The binder covered a surface of the PaaI family thioesterase from Sulfuritalea sp. made largely of loops: an arginine- and glycine-bearing stretch near the N-terminus, a proline-rich turn following a helix, and the C-terminal tail.

Target sequence: MTNDIPEGFKPLKRGGGYLTSLGPWYYRIDASKGGERGQMVLAIRVEDRHTNIRHIAHGGFLVSMFDTALGIVVSSSKEPPQPIVTVSLTTNFVSGAEPGDWVEAHVDLDRMGGRLAYASCTLVCGERVIMTGTGVFALMKPAVPKERTDG

Starting minibinder, 73 residues: MKHLSPEERERLIREAAETLMAGDDAEAERAADTLVRLARARGKPELVPEIQAHAQAWVVTPLFREELVEKIQ

All structures and binding effects described here were computed, and none was measured.

## Round 1: D25G/R37Y/P49R/A53L

The predicted effect of D25G/R37Y/P49R/A53L was negative, and the variant could not be placed reliably on the target. In the binder's second helix, Asp25 had formed a salt bridge with target Arg14 and hydrogen-bonded to the backbone of Gly15 and Gly16. Glycine can do neither, and the other replaced residues had only grazed the target, so Asp25 was the likeliest loss, although it was not tested alone.

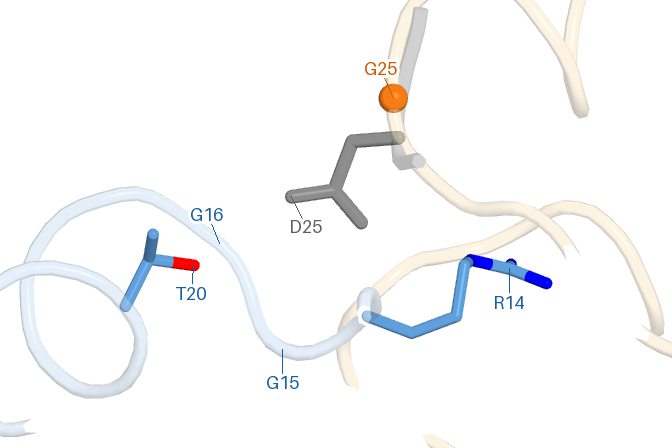
D25G near target Arg14, Gly15, Gly16 and Thr20, with the variant laid onto the earlier pose (old side chain gray, new orange, target blue). Only one of the repeated predictions is pictured each time, with dashes for its possible hydrogen bonds; the text counts only contacts that most of the models share.

## Round 2: W58P

W58P left computed binding essentially unchanged and was not kept. Trp58, in the loop after the binder's third helix, had rested on target Gly71, Ile72 and Ile84. Proline reached only Ile72, suggesting that the large ring contributed little.

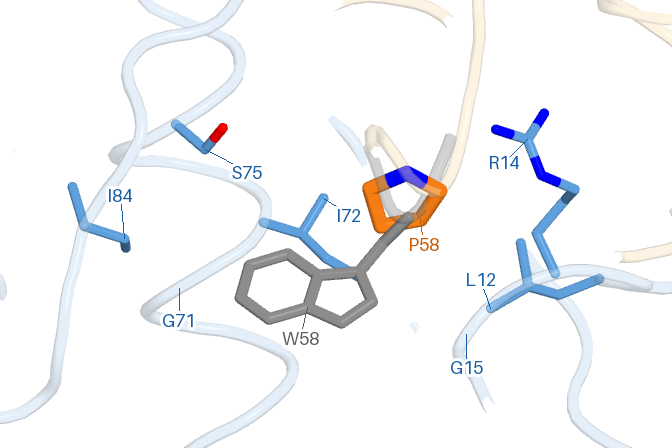
W58P with nearby target residues, including Gly71, Ile72 and Ile84.

## Round 3: E50R

With E50R, the predicted effect was neutral, and the working design stayed the same. Arginine turned a like-charge approach between the binder's third helix and target Glu79 into a salt bridge. Any benefit may have been offset as binder His54 left target Pro80 and Trp58 left Gly71.

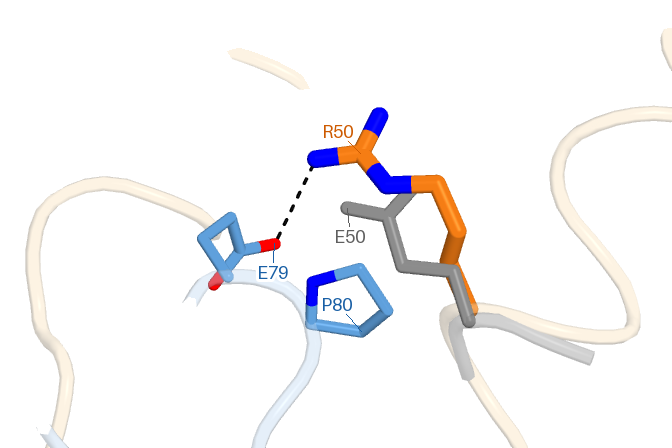
E50R beside target Glu79 and Pro80.

## Round 4: E67R

E67R likewise made little computed difference and was set aside. Glu67, in the binder's fourth helix, also lay near the negative charge of target Glu79. Arginine lay against that residue without forming a salt bridge, so removing the repulsion was apparently not enough.

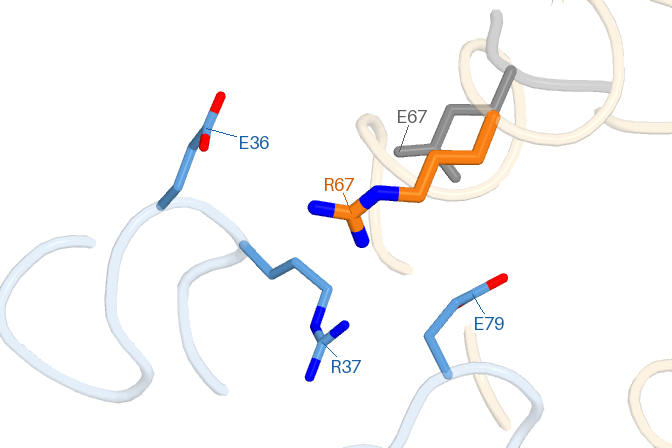
E67R near target Glu36, Arg37 and Glu79.

## Round 5: Q52E/H54Y/F64Y/E67R

Computed binding went up with Q52E/H54Y/F64Y/E67R, which became the working design. In the binder's third helix, Glu52 settled against target Pro145 and paired with Arg148, whereas glutamine had only brushed Pro145. Tyr54 gave up histidine's hydrogen bond to target Glu79 but still covered Pro80 and Pro81. Binder Arg67 now formed a salt bridge with Glu79, which Tyr64, like the phenylalanine before it, scarcely reached. Better charge matching was a plausible cause, but no single replacement could be credited.

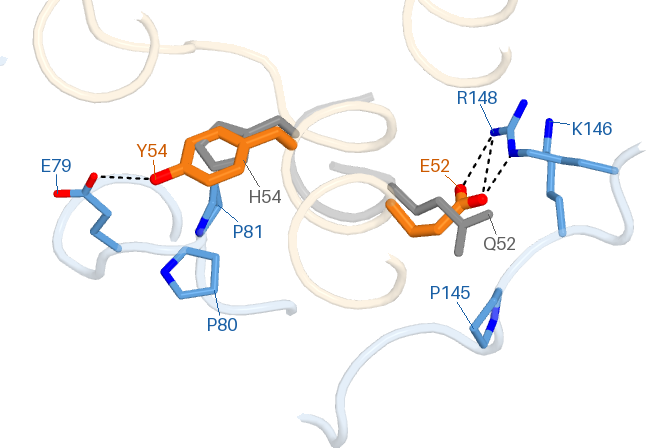
H54Y and Q52E among target Glu79, Pro80, Pro81, Pro145, Lys146 and Arg148.

## Round 6: G23Y/E29Y/A32G/R67K

G23Y/E29Y/A32G/R67K was expected to hurt severely, and no dependable pose emerged. Binder Glu29 had paired with target Lys146 and Arg148, which an uncharged tyrosine cannot do. Lysine at binder position 67 at least retained the charge suited to target Glu79. The binder's Gly23 and Ala32 were marginal contacts, but filling a glycine site in a loop and putting glycine into a helix could each have disturbed the fold.

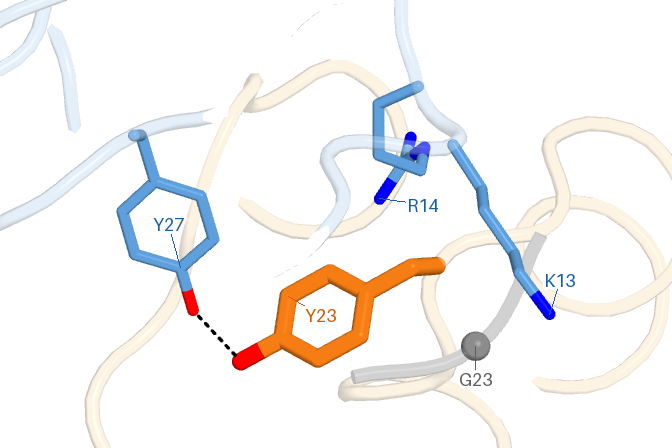
G23Y near target Lys13, Arg14 and Tyr27.

## Round 7: W58P

Applied to the new working design, W58P again had no appreciable predicted effect and was not adopted. Binder Trp58 here touched target Leu12, Arg14, Gly15, Leu19, Thr68 and Ile72, while proline kept only Ile72. Even this broad packing seemed dispensable.

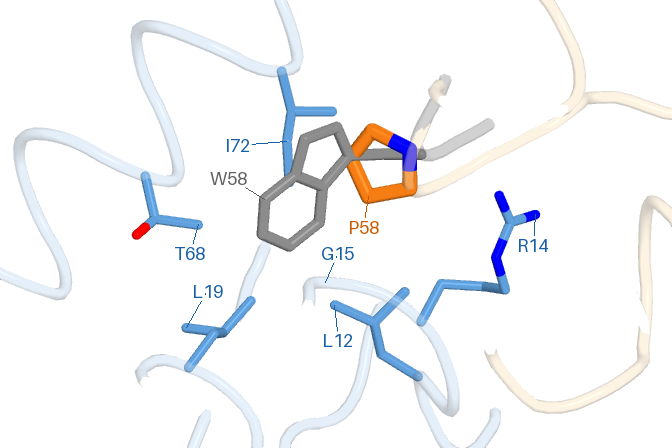
W58P with target Leu12, Arg14, Gly15, Leu19, Thr68 and Ile72.

## Round 8: R14E

R14E was expected to help and was carried forward. The binder's own Arg14, in its first helix, made no lasting target contact, and neither did glutamate. Elsewhere, binder Val60 met target Tyr27, while Val59 left Met40 and Thr61 left Arg37. These shifts offered no clear explanation, although a more negative binder may suit the site's basic residues.

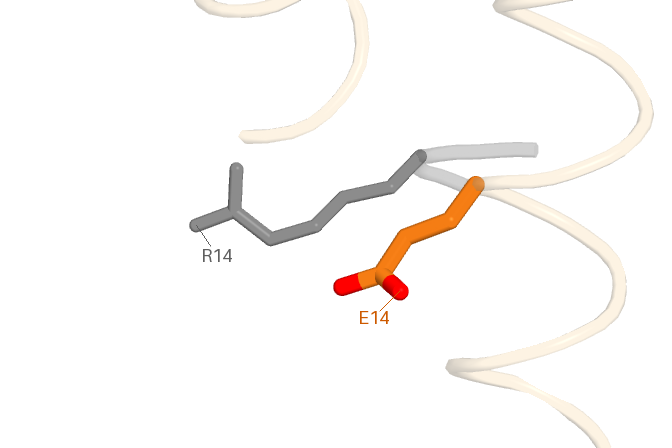
R14E, with no target residue close enough to be drawn.

## Round 9: M1R

Computed binding went down with M1R, so Met1 stayed. Neither residue at the binder's N-terminus engaged the target steadily, though binder Trp58 slipped away from target Leu12, Arg14 and Leu19. Added positive charge may have been unfavorable, but no direct contact accounted for the result.

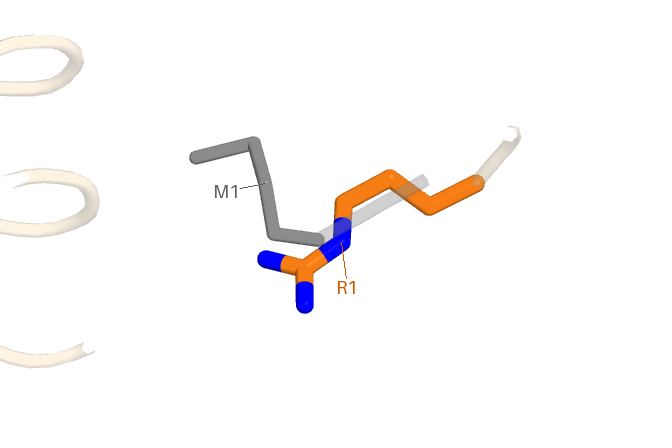
M1R, with the old binder laid onto the new pose and no target residue close enough to be drawn.

## Round 10: E52L

The predicted effect of E52L was negative, and it was rejected. Binder Glu52 had paired with target Arg148 and hydrogen-bonded to the backbone of Lys146. Leucine preserved only the packing against Pro145, and binder Glu29 also lost its salt bridges to the tail. The carboxylate therefore seemed to help hold the tail in place.

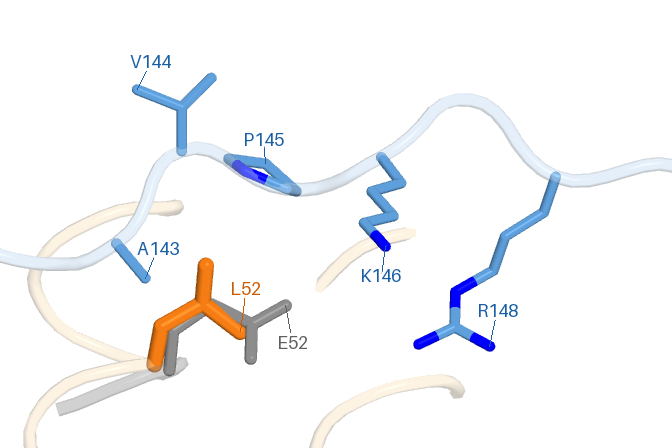
E52L beside target residues Ala143 to Lys146 and Arg148.

## Round 11: D33W

D33W was expected to hurt and was discarded. Asp33, in the binder's second helix, had only skimmed target Arg148 and Thr149 in the working design. Tryptophan lay against Arg148, but binder Glu29 and Glu52 both lost interactions with target Lys146. A bulky, neutral ring probably suited this basic tail less well than a small acid.

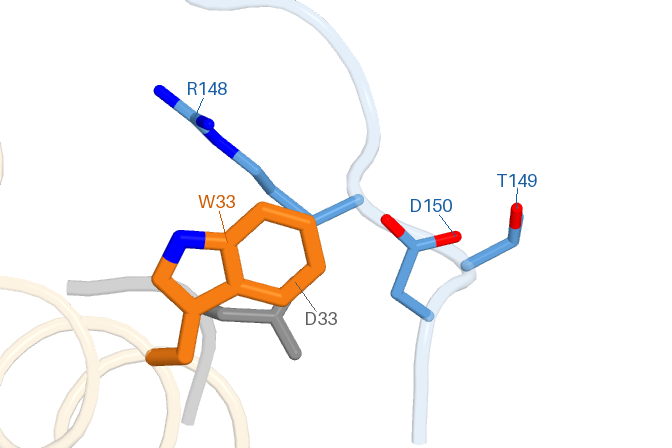
D33W near target Arg148, Thr149 and Asp150.

## Round 12: M21F

M21F raised computed binding and joined the working design. Met21, in the binder's first helix, had just reached target Arg14, and phenylalanine had no persistent target contact, so the effect was presumably indirect. Binder Val59, Thr61 and Tyr64 gained packing against target Ser76, Arg37 and Lys78, respectively, although other contacts were lost.

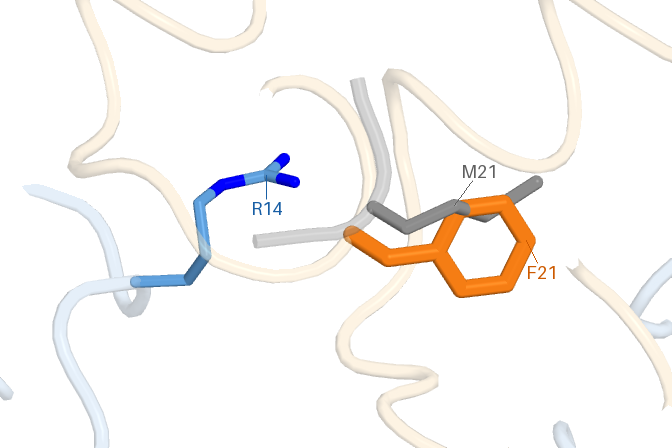
M21F near target Arg14.

## Round 13: W58P

On this background, the predicted effect of W58P was positive, and it was retained. Proline kept the binder loop's contacts with target Arg14 and Ile72 while giving up Gly15 and Thr68. Unlike in rounds 2 and 7, it reached Arg14. Its rigidity may have suited the loop's current position, which would make the benefit dependent on the surrounding sequence.

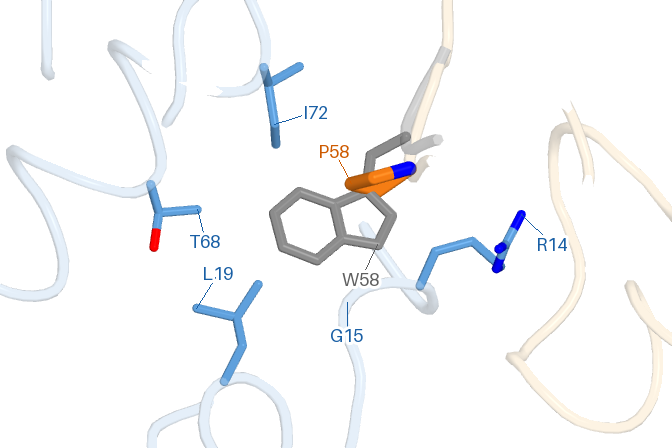
W58P with target Arg14, Gly15, Leu19, Thr68 and Ile72.

## Round 14: E52Y/Y54F/T61G/R67M

Computed binding fell sharply with E52Y/Y54F/T61G/R67M, and the variant was dropped. Binder Tyr52 lay on target Val144 and Pro145 but lacked the salt bridge to Arg148, and Met67 could not pair with target Glu36 and Glu79 as arginine had. Gly61 lost threonine's contact with target Arg37, whereas Phe54 still covered Pro80 and Pro81. The missing charge pairs were a likely cause, though their share could not be separated.

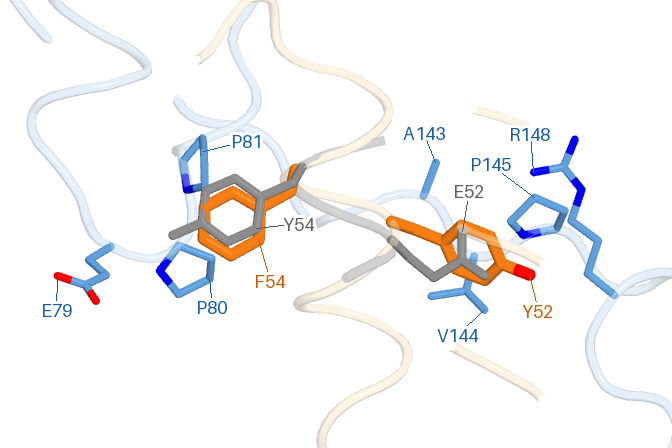
E52Y and Y54F with nearby target residues, including Pro80, Pro81, Val144, Pro145 and Arg148.

## Round 15: E29I/R40T/T61V/P62N

E29I/R40T/T61V/P62N had a strongly negative predicted effect and was not kept. Isoleucine abolished binder Glu29's pairing with target Lys146 and Arg148, and Thr40 lost arginine's faint contact with Arg148. Binder Val61 hardly reached target Arg37, Asn62 lost proline's packing on target Ile29, and Asp25 no longer paired with target Arg14. As in round 6, the loss of Glu29 was suspect but not isolated.

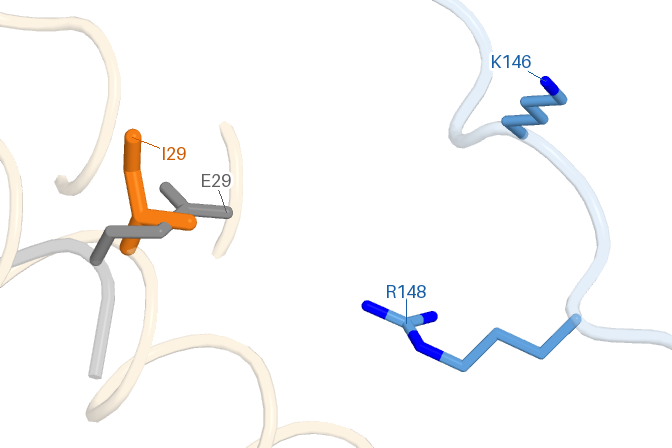
E29I near target Lys146 and Arg148.

## Round 16: Y54N

Y54N was expected to hurt greatly, so tyrosine remained. Binder Tyr54 had spanned target Pro80 and Pro81. Asparagine touched only Pro81, and neighboring Ala53 also lost Pro80. Aromatic rings stack well against prolines, and a small amide was probably a poor substitute.

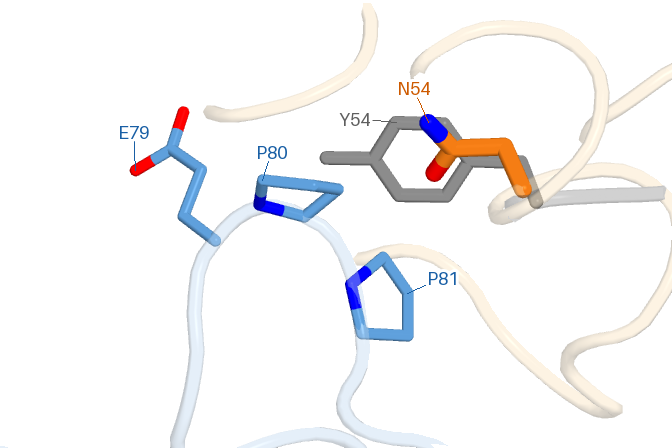
Y54N beside target Glu79, Pro80 and Pro81.

## What the predictions favored

The best design, from round 13, carried R14E/M21F/Q52E/H54Y/W58P/F64Y/E67R. Its modelled interface was confident, and its computed binding was far better than at the start.

Final sequence: MKHLSPEERERLIEEAAETLFAGDDAEAERAADTLVRLARARGKPELVPEIEAYAQAPVVTPLYRERLVEKIQ

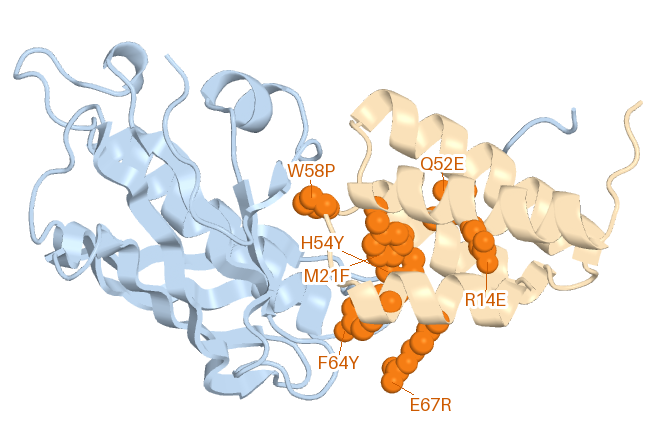
The final complex, with the target pale blue, the binder pale orange and side chains that differ from the start as orange spheres.

The predictions favored acids facing the target's basic residues: binder Asp25 at Arg14, and Glu29, Asp33 and Glu52 at the tail around Lys146 and Arg148. They also favored an aromatic ring at binder position 54 over target Pro80 and Pro81. Single replacements supported positions 33, 52 and 54, while the case for 25 and 29 rested on combined changes.

In the final model, binder Arg67 paired with target Glu36 and Glu79, and Tyr64 hydrogen-bonded to target Arg37 and the backbone of Ser76 and Lys78, though neither was shown to help alone. Compact side chains at binder positions 58 to 62 supplied packing, with proline preferred at 58 only in the later background. Away from the interface, binder Glu14 and Phe21 were favored and Arg1 was not. Above all, the predictions argued against trading the tail-facing acids for hydrophobic residues, or the ring at 54 for a small polar side chain.